# Minibinder mutations against a LacI family transcriptional regulator

The target is a LacI family transcriptional regulator from Pseudomonadota.

Target sequence: MGNSKRIFMQAMVAGALSIAGTASIAQSTFPEKPVKVVVPFSPGGSFDVIARHISNGLGKLWGQPIVIENRAGAGGNIGAQNVINRPGDGYTLLFWGDGVLANPLLFPKPPFNAIEDLSGVALVATAPQVLVSGENSSLKTMTDVLKSEQPLNYGTAGSGSPGHLAAELMKRQGAKQLTHIPYRGGGPALADLMGGQIQLVSTGLPATISLIRSGRIHAIAITSKERLASFPEVPTVGETLKGYEVDTWFGFMTPKDTPIEIREKIASDIAKVLSDSKLRKELSNSGFEVKTSTPNELDAKMAKDLEFWKELVEKSGANAK

Starting binder, the first working design: MDLELVKKGLDFLYKMIDELEENGDKMSEEERDALEEEISMDAATIQRFLIFLKKLDEEEEKK

Backbone model:
């Protein structure tokens, strides 16, 4: 097993003398030095892009540099452990999402527990799935899908992929004509959709944005609670299939012992940054919906979701082999 | 039926984890990092759908 080699590449733990260790006693002075944001994935991906946009706004608001550190490895777990090991003083933040809850449990020995080791600051964005048809398809709406008298082949990135689960839940709620065609990735599925070999694709909205804007595919419905501001013409699945809502989230977290007053200050300032209409438009144009939350709201969301995921993995017998 | 969909979602994730464990040393750094980010994004999304499935099951059982 080569798992130890990836962990072995972690930076040496330097002595704890780098910071005098007091949480900011006067919240009104935070931040008075640079703040580090750890992104547990390589530069250029979705997490990095969102973190950079928000950090640019925070840096301007605070008059302090925001240093983005990309710490990839173990599906994000390396970067998360790095933050967990830092002082809870607000100067080191983790930017991740739902994966902080699910990903550790997919490994034989979970390296951390998100609700025991981290505290929420703010949820900042969500991303939906989308059901799409070809440019010349007669399938324009979710109602068209529901009323079809013929089987509708839909492509996904594979059996059990997010797109597959999304469409199976649509079938459960009435879209009975959907027939799954698994591909080896969303790209091949979209290529066949555009070539007319299949009728639909179910996949992540961000991956389809350029094709939707160019008119090469048509967005039937997205899985979010509400429509995206940049795509007001695209309805949600829930507008037709009542109660259908599935979004993933992206957010900031801190080491567990970070005082609530610091976390509330950061969350409030993030909300100010996210009120900027240009930033909101940029994120929406990329397929992300801007959200805000309090630290307590994110903590509660994380605790509820983690308990469900643990129970699910245990009952399925699908712990890491 | 519901357990079958759960199993499919988890199997999809473990297939990617197995690929990383078995062939990660043969991948470039960029390929490994991209696969790791994909695993995280897909795990999160699958988690959200499975939470929704549980909600639907609970509502049906109360009827």
């Amino acid at each position: 097993m080569g798992n130890s080699k990836r962990i072995f590449m972690q930076a040496m733990v330097a002595g704890a003398l780098s910071i005098a260790g007091t949480a900011s006693i006067a919240q009104s002075t935070f931040p008075e030095k640079p703040v580090k944001v750890v992104v547990p994935f390589s530069p250029g991906g979705s997490f990095d892009v969102i973190a950079r946009h928000i950090s640019n706004g925070l840096g301007k608001l605070w008059g302090q540099p925001i240093v983005i550190e990309n710490r990839a490895g173990a599906g994000g777990n390396i970067g998360a452990q790095n933050v967990i090991n830092r002082p809870g003083d607000g100067y080191t933040l983790l930017f991740w999402g739902d994966g902080v809850l699910a990903n550790p449990l997919l490994f034989p020995k979970p390296p951390f527990n998100a609700i025991e080791d981290l505290s929420g600051v703010a949820l900042v964005a969500t991303a939906p799935q989308v059901l799409v048809s070809g440019e010349n398809s007669s399938l324009k709406t979710m109602t068209d899908v529901l009323k079809s008298e013929q089987p509708l082949n839909y492509g996904t990135a594979g059996s059990g992929s997010p797109g597959h689960l999304a469409a199976e839940l649509m079938k459960r709620q009435g879209a009975k004509q959907l027939t799954h065609i698994p591909y080896r990735g969303g790209g091949p599925a979209l290529a066949d959709l555009m070539g007319g070999q299949i009728q639909l694709v179910s996949t992540g909205l961000p991956a389809t944005i350029s094709l939707i804007r160019s008119g090469r595919i048509h967005a039937i419905a997205i899985t979010s609670k509400e429509r995206l501001a940049s795509f007001p013409e695209v309805p949600t699945v829930g507008e037709t299939l009542k109660g259908y809502e599935v979004d993933t989230w992206f957010g900031f977290m801190t080491p567990k012992d970070t005082p609530i007053e610091i976390r509330e200050k950061i969350a409030s300032d993030i909300a100010k940054v996210l009120s900027d209409s240009k930033l909101r438009k940029e994120l929406s144009n990329s397929g992300f919906e801007v959200k805000t939350s309090t630290p307590n709201e994110l903590d509660a969301k994380m605790a509820k979701d983690l308990e469900f995921w643990k129970e699910l993995v245990e009952k399925s017998g699908a712990n890491a082999k | 039926m519901d357990l079958e969909l759960v199993k499919k979602g988890l199997d999809f994730l473990y297939k990617m984890i197995d690929e990383l464990e078995e062939n990660g040393d043969k991948m470039s750094e960029e390929e490994r990092d991209a696969l790791e980010e994909e695993i995280s994004m897909d795990a999160a999304t699958i988690q959200r759908f499975l939470i929704f499935l549980k909600k639907l099951d609970e509502e049906e059982e109360k009827k």

All structures and binding effects described here are predicted rather than measured.

## Candidate 1: Phe12→Leu + Asp57→Trp

With Phe12→Leu + Asp57→Trp, predicted affinity falls sharply. In the working design, Phe12 on helix 1 lies against the target's Gly158–Pro162 stretch, and Asp57 on helix 2 forms a salt bridge with target Arg172. Leucine offers less flat surface and tryptophan has no charge. Either could matter, but the candidate cannot be placed reliably and is dropped.

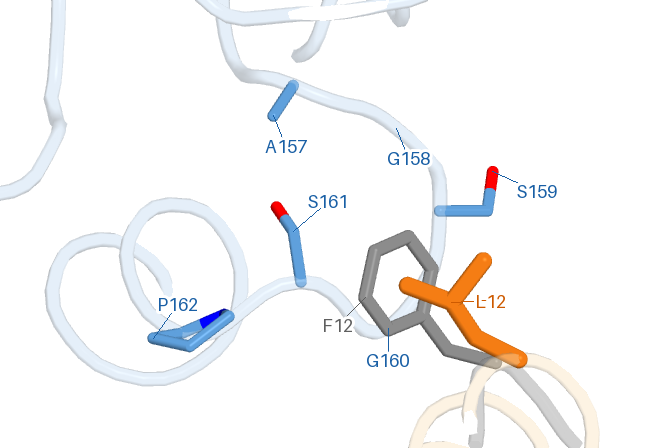
Phe12→Leu beside target Ala157–Pro162, with the old side chain gray, the new one orange and target residues blue. Throughout, dashed lines are the polar contacts of just the one model drawn; the description keeps to bonds found in a majority of the models.

## Candidate 2: Gly9→Asn + Glu60→Lys

Gly9→Asn + Glu60→Lys is predicted to be a major setback. Binder Gly9 just grazes target Gly160 and Leu165, where asparagine may not fit. Binder Glu60 pairs with target Arg172, which lysine would tend to repel. Both explanations are inferences, since no dependable complex emerges.

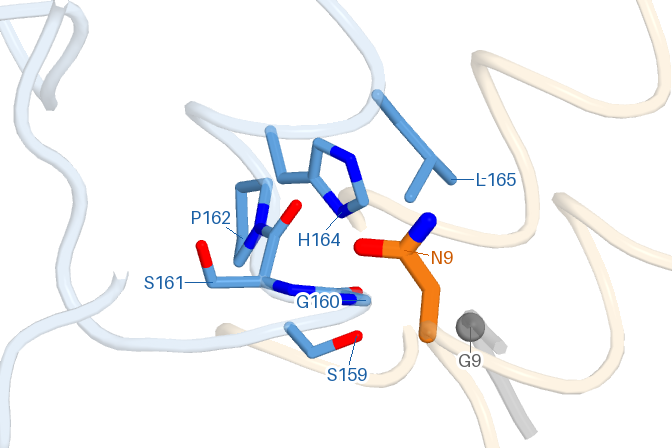
Gly9→Asn, overlaid on the earlier pose, near target Gly160 and Leu165.

## Candidate 3: Arg48→Glu + Leu56→Met

Incorporating Arg48→Glu + Leu56→Met is expected to reduce affinity greatly. Binder Arg48 forms salt bridges with target Asp98 and Asp305, while binder Leu56 rests on target Gln173. A glutamate between two aspartates is plausibly repelled, though the new geometry is uncertain and methionine's share is unknown.

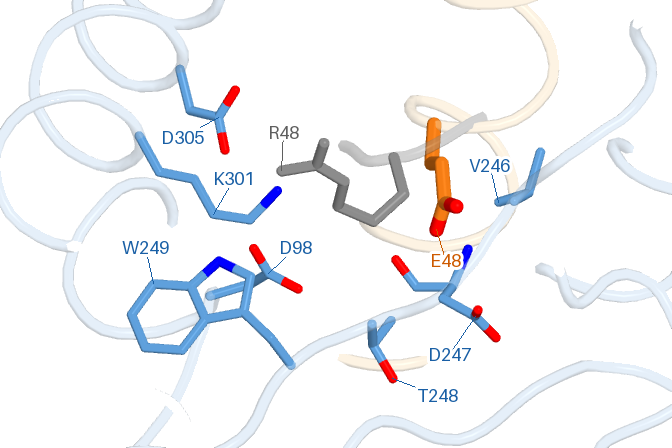
Arg48→Glu, overlaid on the earlier pose, among target Asp98, Lys301 and Asp305.

## Candidate 4: Thr45→Asn + Leu56→Trp

With Thr45→Asn + Leu56→Trp, computed affinity drops steeply. Thr45, midway along binder helix 2, nestles against target Gln129, Pro162 and Thr248. Asparagine lacks its branched shape and methyl group, and tryptophan adds bulk near target Gln173. The modelled placement is too uncertain to tell these effects apart.

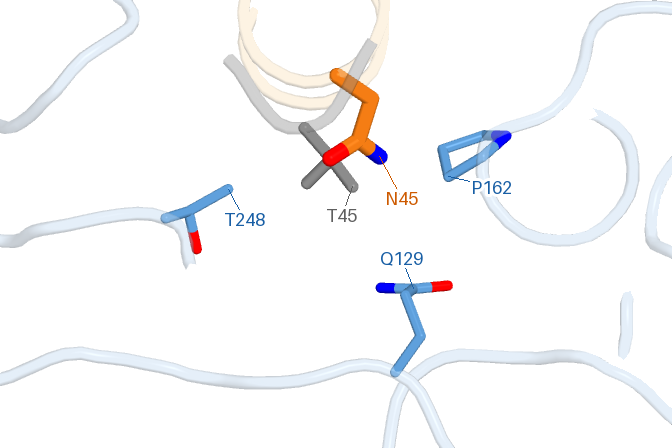
Thr45→Asn, overlaid on the earlier pose, with target Gln129, Pro162 and Thr248.

## Candidate 5: Lys8→Thr + Thr45→Asn

Lys8→Thr + Thr45→Asn is modelled as a large setback. Binder Lys8 leans on target His164, which threonine may not reach; the new contacts are unresolved. A second loss involving Asn45 casts suspicion on it, although it is never tested alone.

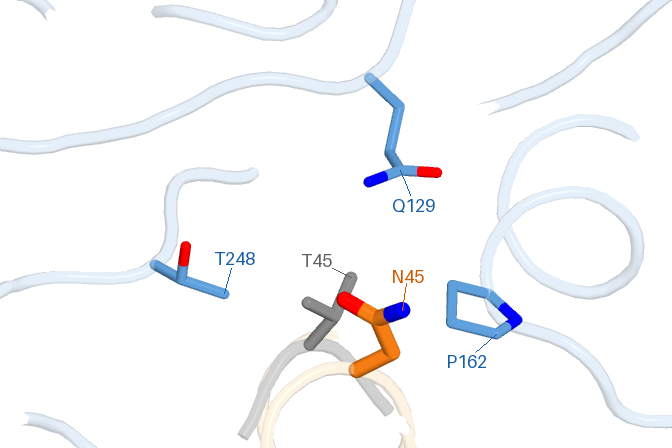
Thr45→Asn in this candidate, superimposed on the earlier pose beside target Gln129, Pro162 and Thr248.

## Candidate 6: Leu50→Phe + Ile51→Val

Incorporating Leu50→Phe + Ile51→Val leaves predicted affinity about the same. Binder Phe50 keeps target Leu165, Trp309 and Leu312 and adds Phe308, while the shorter Val51 keeps target Phe308 but loses Asp305. Some contacts elsewhere also go, including binder Asp2's salt bridge to target Arg172. Gains and losses may cancel, and neither mutation is kept.

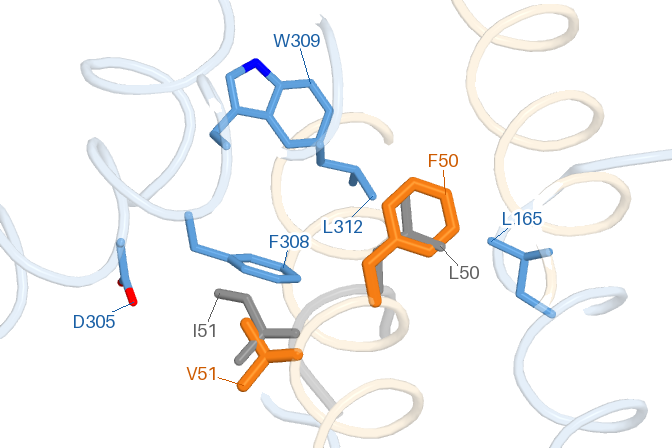
Leu50→Phe + Ile51→Val against target Leu165, Asp305, Phe308, Trp309 and Leu312.

## Candidate 7: Asp2→Gly + Glu36→Lys

With Asp2→Gly + Glu36→Lys, affinity is expected to decrease greatly. Glycine removes the charge that pairs the binder's N-terminal loop with target Arg172. Binder Glu36 accepts hydrogen bonds from the backbone of target Gly73 and Ala74, which a lysine side chain cannot do. Either loss might explain why no convincing bound arrangement appears.

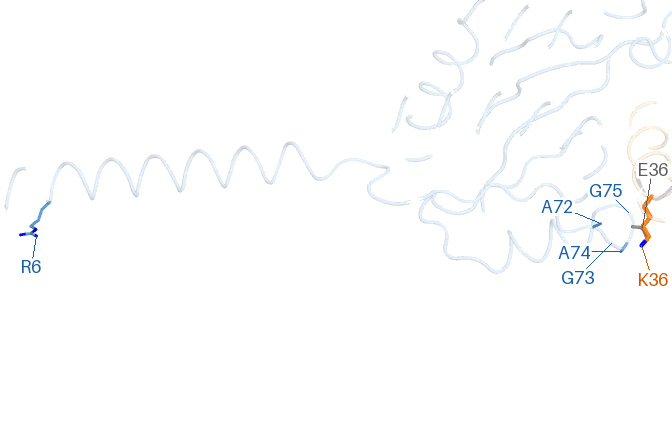
Glu36→Lys beside target Arg6 and Ala72–Gly75.

## Candidate 8: Phe52→Tyr

Phe52→Tyr is predicted to be a wash. The ring still meets target Leu169, Gly243, Tyr244 and Val246, and tyrosine adds hydrogen bonds to target Gln173 and the Tyr244 backbone. These may only repay the cost of taking a hydroxyl out of water, while polar contacts elsewhere are both gained and lost. The working design keeps Phe52.

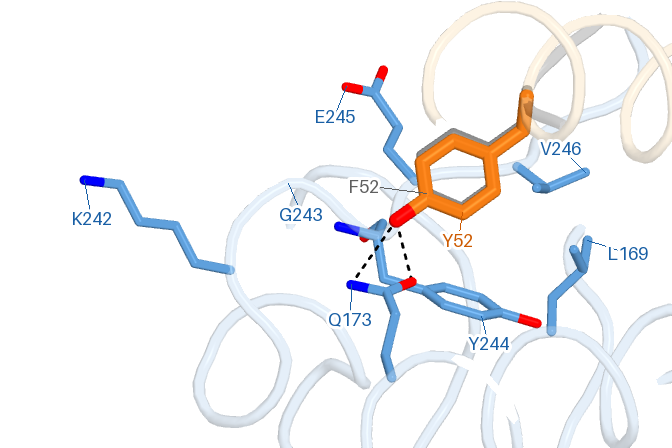
Phe52→Tyr with target Leu169, Gln173, Tyr244 and Val246.

## Candidate 9: Val6→Tyr

Incorporating Val6→Tyr reduces modelled affinity. This helix 1 position touches only target Leu312 before and after, so the larger side chain finds no new partner. The contacts do not explain the decline.

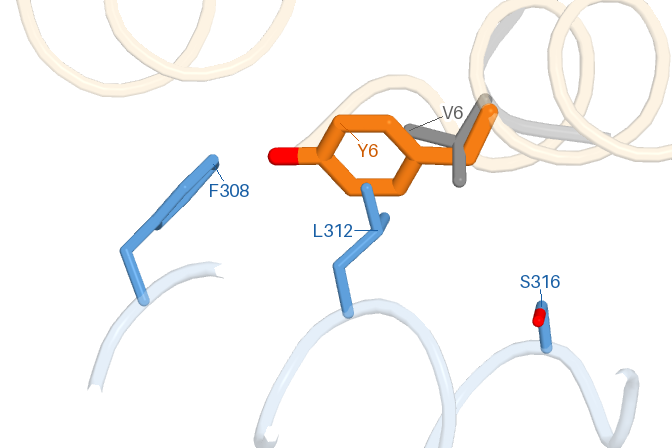
Val6→Tyr near target Phe308, Leu312 and Ser316.

## Candidate 10: Leu5→Phe

With Leu5→Phe, affinity is predicted to decrease. Leu5, early in binder helix 1, fits against target Leu165 and Glu168. A rigid ring may suit that helical surface less well, but its position cannot be established. The starting sequence remains the working design.

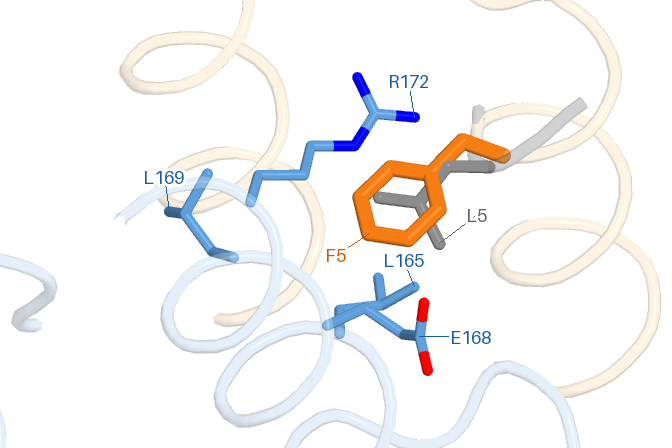
Leu5→Phe beside target Leu165, Glu168, Leu169 and Arg172.

## Candidate 11: Asp42→Glu + Leu50→Phe

Asp42→Glu + Leu50→Phe is computed to be a setback. Binder Asp42 sits against target Pro162, and binder Leu50 among target Leu165, Trp309 and Leu312. Phe50 is tolerated in candidate 6, which hints that the longer glutamate is the trouble. However, Val51 accompanies it there, and the present complex is poorly defined.

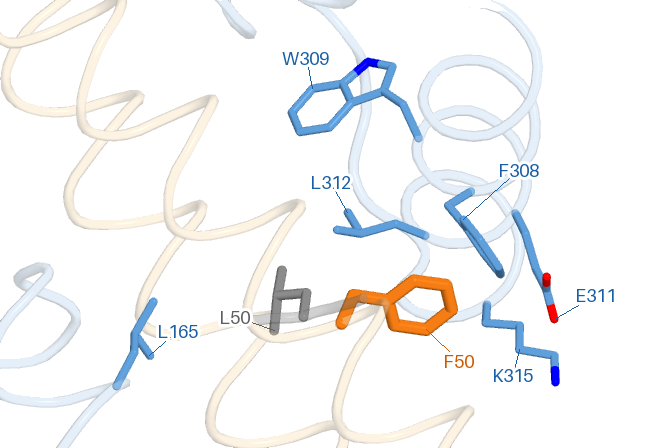
Leu50→Phe among target Leu165, Phe308, Trp309 and Leu312.

## Candidate 12: Lys8→Arg + Ala44→Glu

Incorporating Lys8→Arg + Ala44→Glu is expected to cut affinity severely. Arginine preserves the charge near target His164, whereas glutamate puts a larger, acidic group where binder Ala44 touches target Asp98. Crowding and repulsion are plausible, with no trustworthy structure to confirm them.

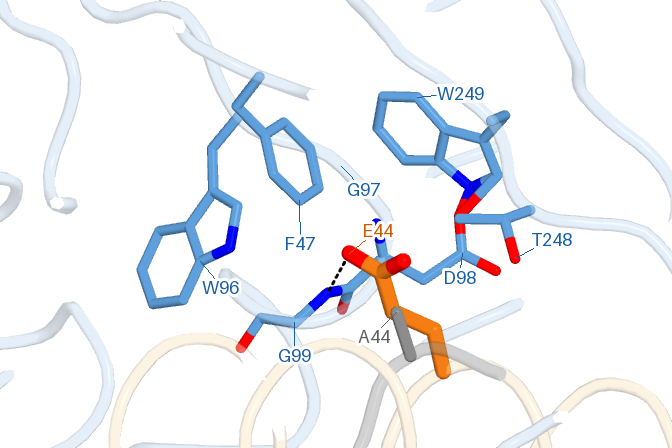
Ala44→Glu near target Trp96, Asp98 and Thr248.

## Candidate 13: Leu10→Phe + Glu36→Asp

With Leu10→Phe + Glu36→Asp, predicted affinity rises sharply. Binder Leu10 reaches target Trp309 and Ala318; phenylalanine also reaches Leu106, Leu312, Val313 and Ser316, apparently filling a largely hydrophobic pocket. The shorter Asp36 still engages the target's loop backbone, hydrogen bonding to Ala74 and Gly75 instead of Gly73 and Ala74. Their contributions cannot be separated, and both enter the working design.

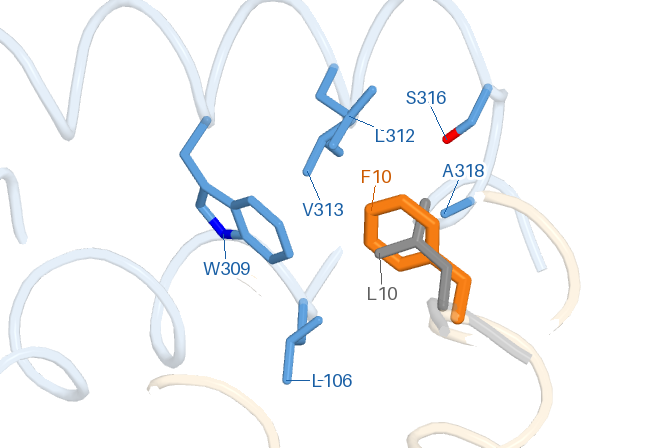
Leu10→Phe among target Leu106, Trp309, Leu312, Val313, Ser316 and Ala318.

## Candidate 14: Gln47→Met

Gln47→Met is predicted to be an improvement. On binder helix 2, Gln47 touches target Ala102 and Trp309. Methionine retains both and adds target Asp98 and Leu101. A flexible, nonpolar chain probably suits this mostly hydrophobic patch better than an amide. Met47 is carried forward.

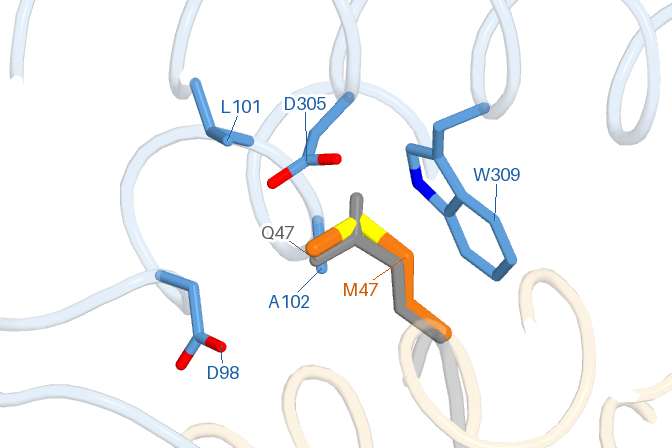
Gln47→Met with target Asp98, Leu101, Ala102 and Trp309.

## Candidate 15: Phe12→Gln + Tyr14→Phe

Incorporating Phe12→Gln + Tyr14→Phe greatly reduces computed affinity. Binder Phe12 spans target Gly158–Pro162, but glutamine covers only Gly160 and Ser161. Binder Phe14 still touches target Leu106 and Ala318 but loses tyrosine's hydrogen bonds to their backbones. Both losses may contribute, and the pair is dropped.

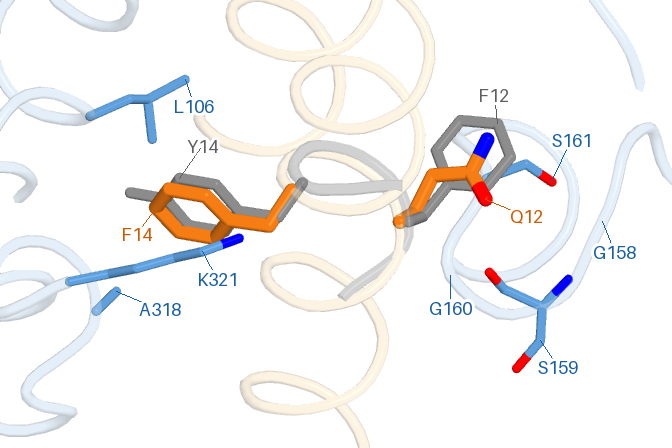
Phe12→Gln + Tyr14→Phe beside target Leu106, Gly158–Ser161 and Ala318.

## Candidate 16: Gly9→Ala + Phe52→Leu

With Gly9→Ala + Phe52→Leu, affinity is expected to increase. Binder Ala9 settles against target Leu165, which glycine only brushes, and alanine also generally stabilizes helices. Binder Leu52 gives up target Gly243 but holds Leu169, Tyr244 and Val246, while binder Leu56 gains a backbone hydrogen bond to target Arg172. Either mutation could drive the gain, and both join the working design.

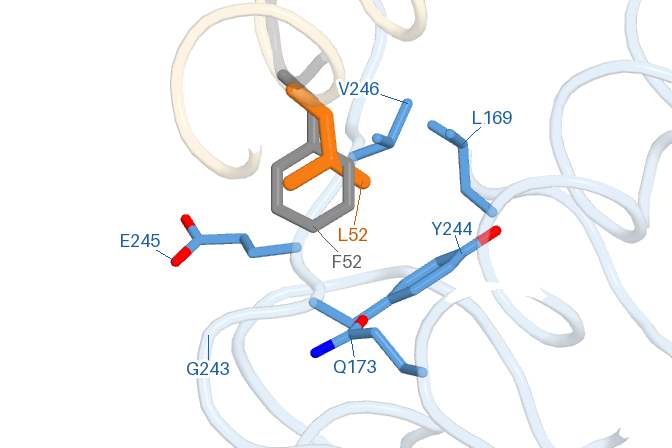
Phe52→Leu near target Leu169, Gly243, Tyr244 and Val246.

## Candidate 17: Phe12→His + Leu53→Glu

Phe12→His + Leu53→Glu is modelled as a wash. Binder His12 retains only target Gly160 and Ser161. Binder Glu53 keeps leucine's contact with target Leu169 and adds a salt bridge to Arg172, though binder Leu56 loses its hydrogen bond there. The new charge pair may offset the lost contacts. The working design is unchanged.

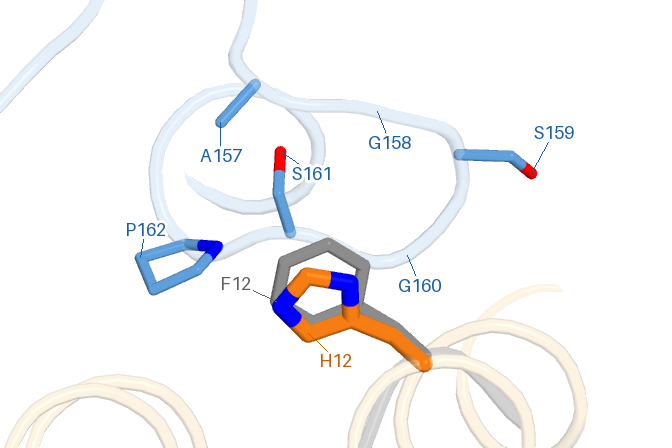
Phe12→His beside target Ala157–Pro162.

## Final design

The best design carries Gly9→Ala + Leu10→Phe + Glu36→Asp + Gln47→Met + Phe52→Leu. It is predicted to bind far better than the start, with a confidently modelled interface.

Final sequence: MDLELVKKAFDFLYKMIDELEENGDKMSEEERDALDEEISMDAATIMRFLILLKKLDEEEEKK

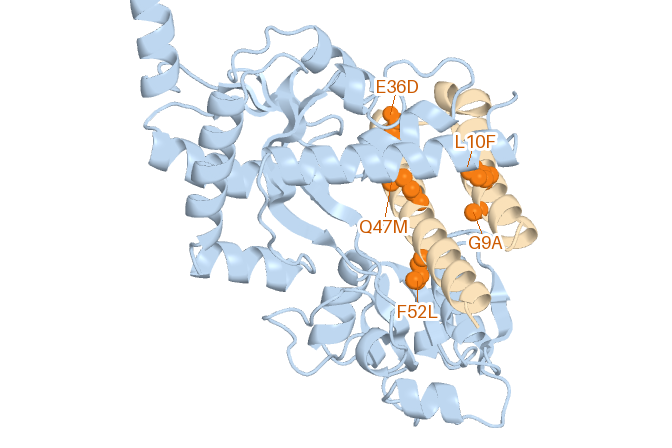
The final complex, with the target pale blue, the binder pale orange and the mutated side chains as orange spheres.

## What this target wants

The predictions favor well-fitted nonpolar side chains on both binder helices: Phe10 and Met47 around target Trp309, Ala9 and Leu50 against target Leu165, and Phe49 and Leu52 against target Leu169 and Val246. Among the retained mutations, only Met47 is tested alone. Binder Phe12 gives broad coverage of the target's Gly158–Pro162 stretch, and binder Tyr14 supplies hydrogen bonds to target backbone.

The favored polar pattern on the binder is a short acid at position 36 for target Gly73–Gly75, arginine at 48 for target Asp98 and Asp305, and acids at 57 and 60 for target Arg172. Compact Ala44 and Thr45 appear best left in place.

The predictions disfavor Phe5 and Tyr6 in the binder. On the weaker evidence of paired mutations, they also discourage asparagine at 9 or 45, glutamate at 42 or 44, and charge reversals at 36, 48 or 60.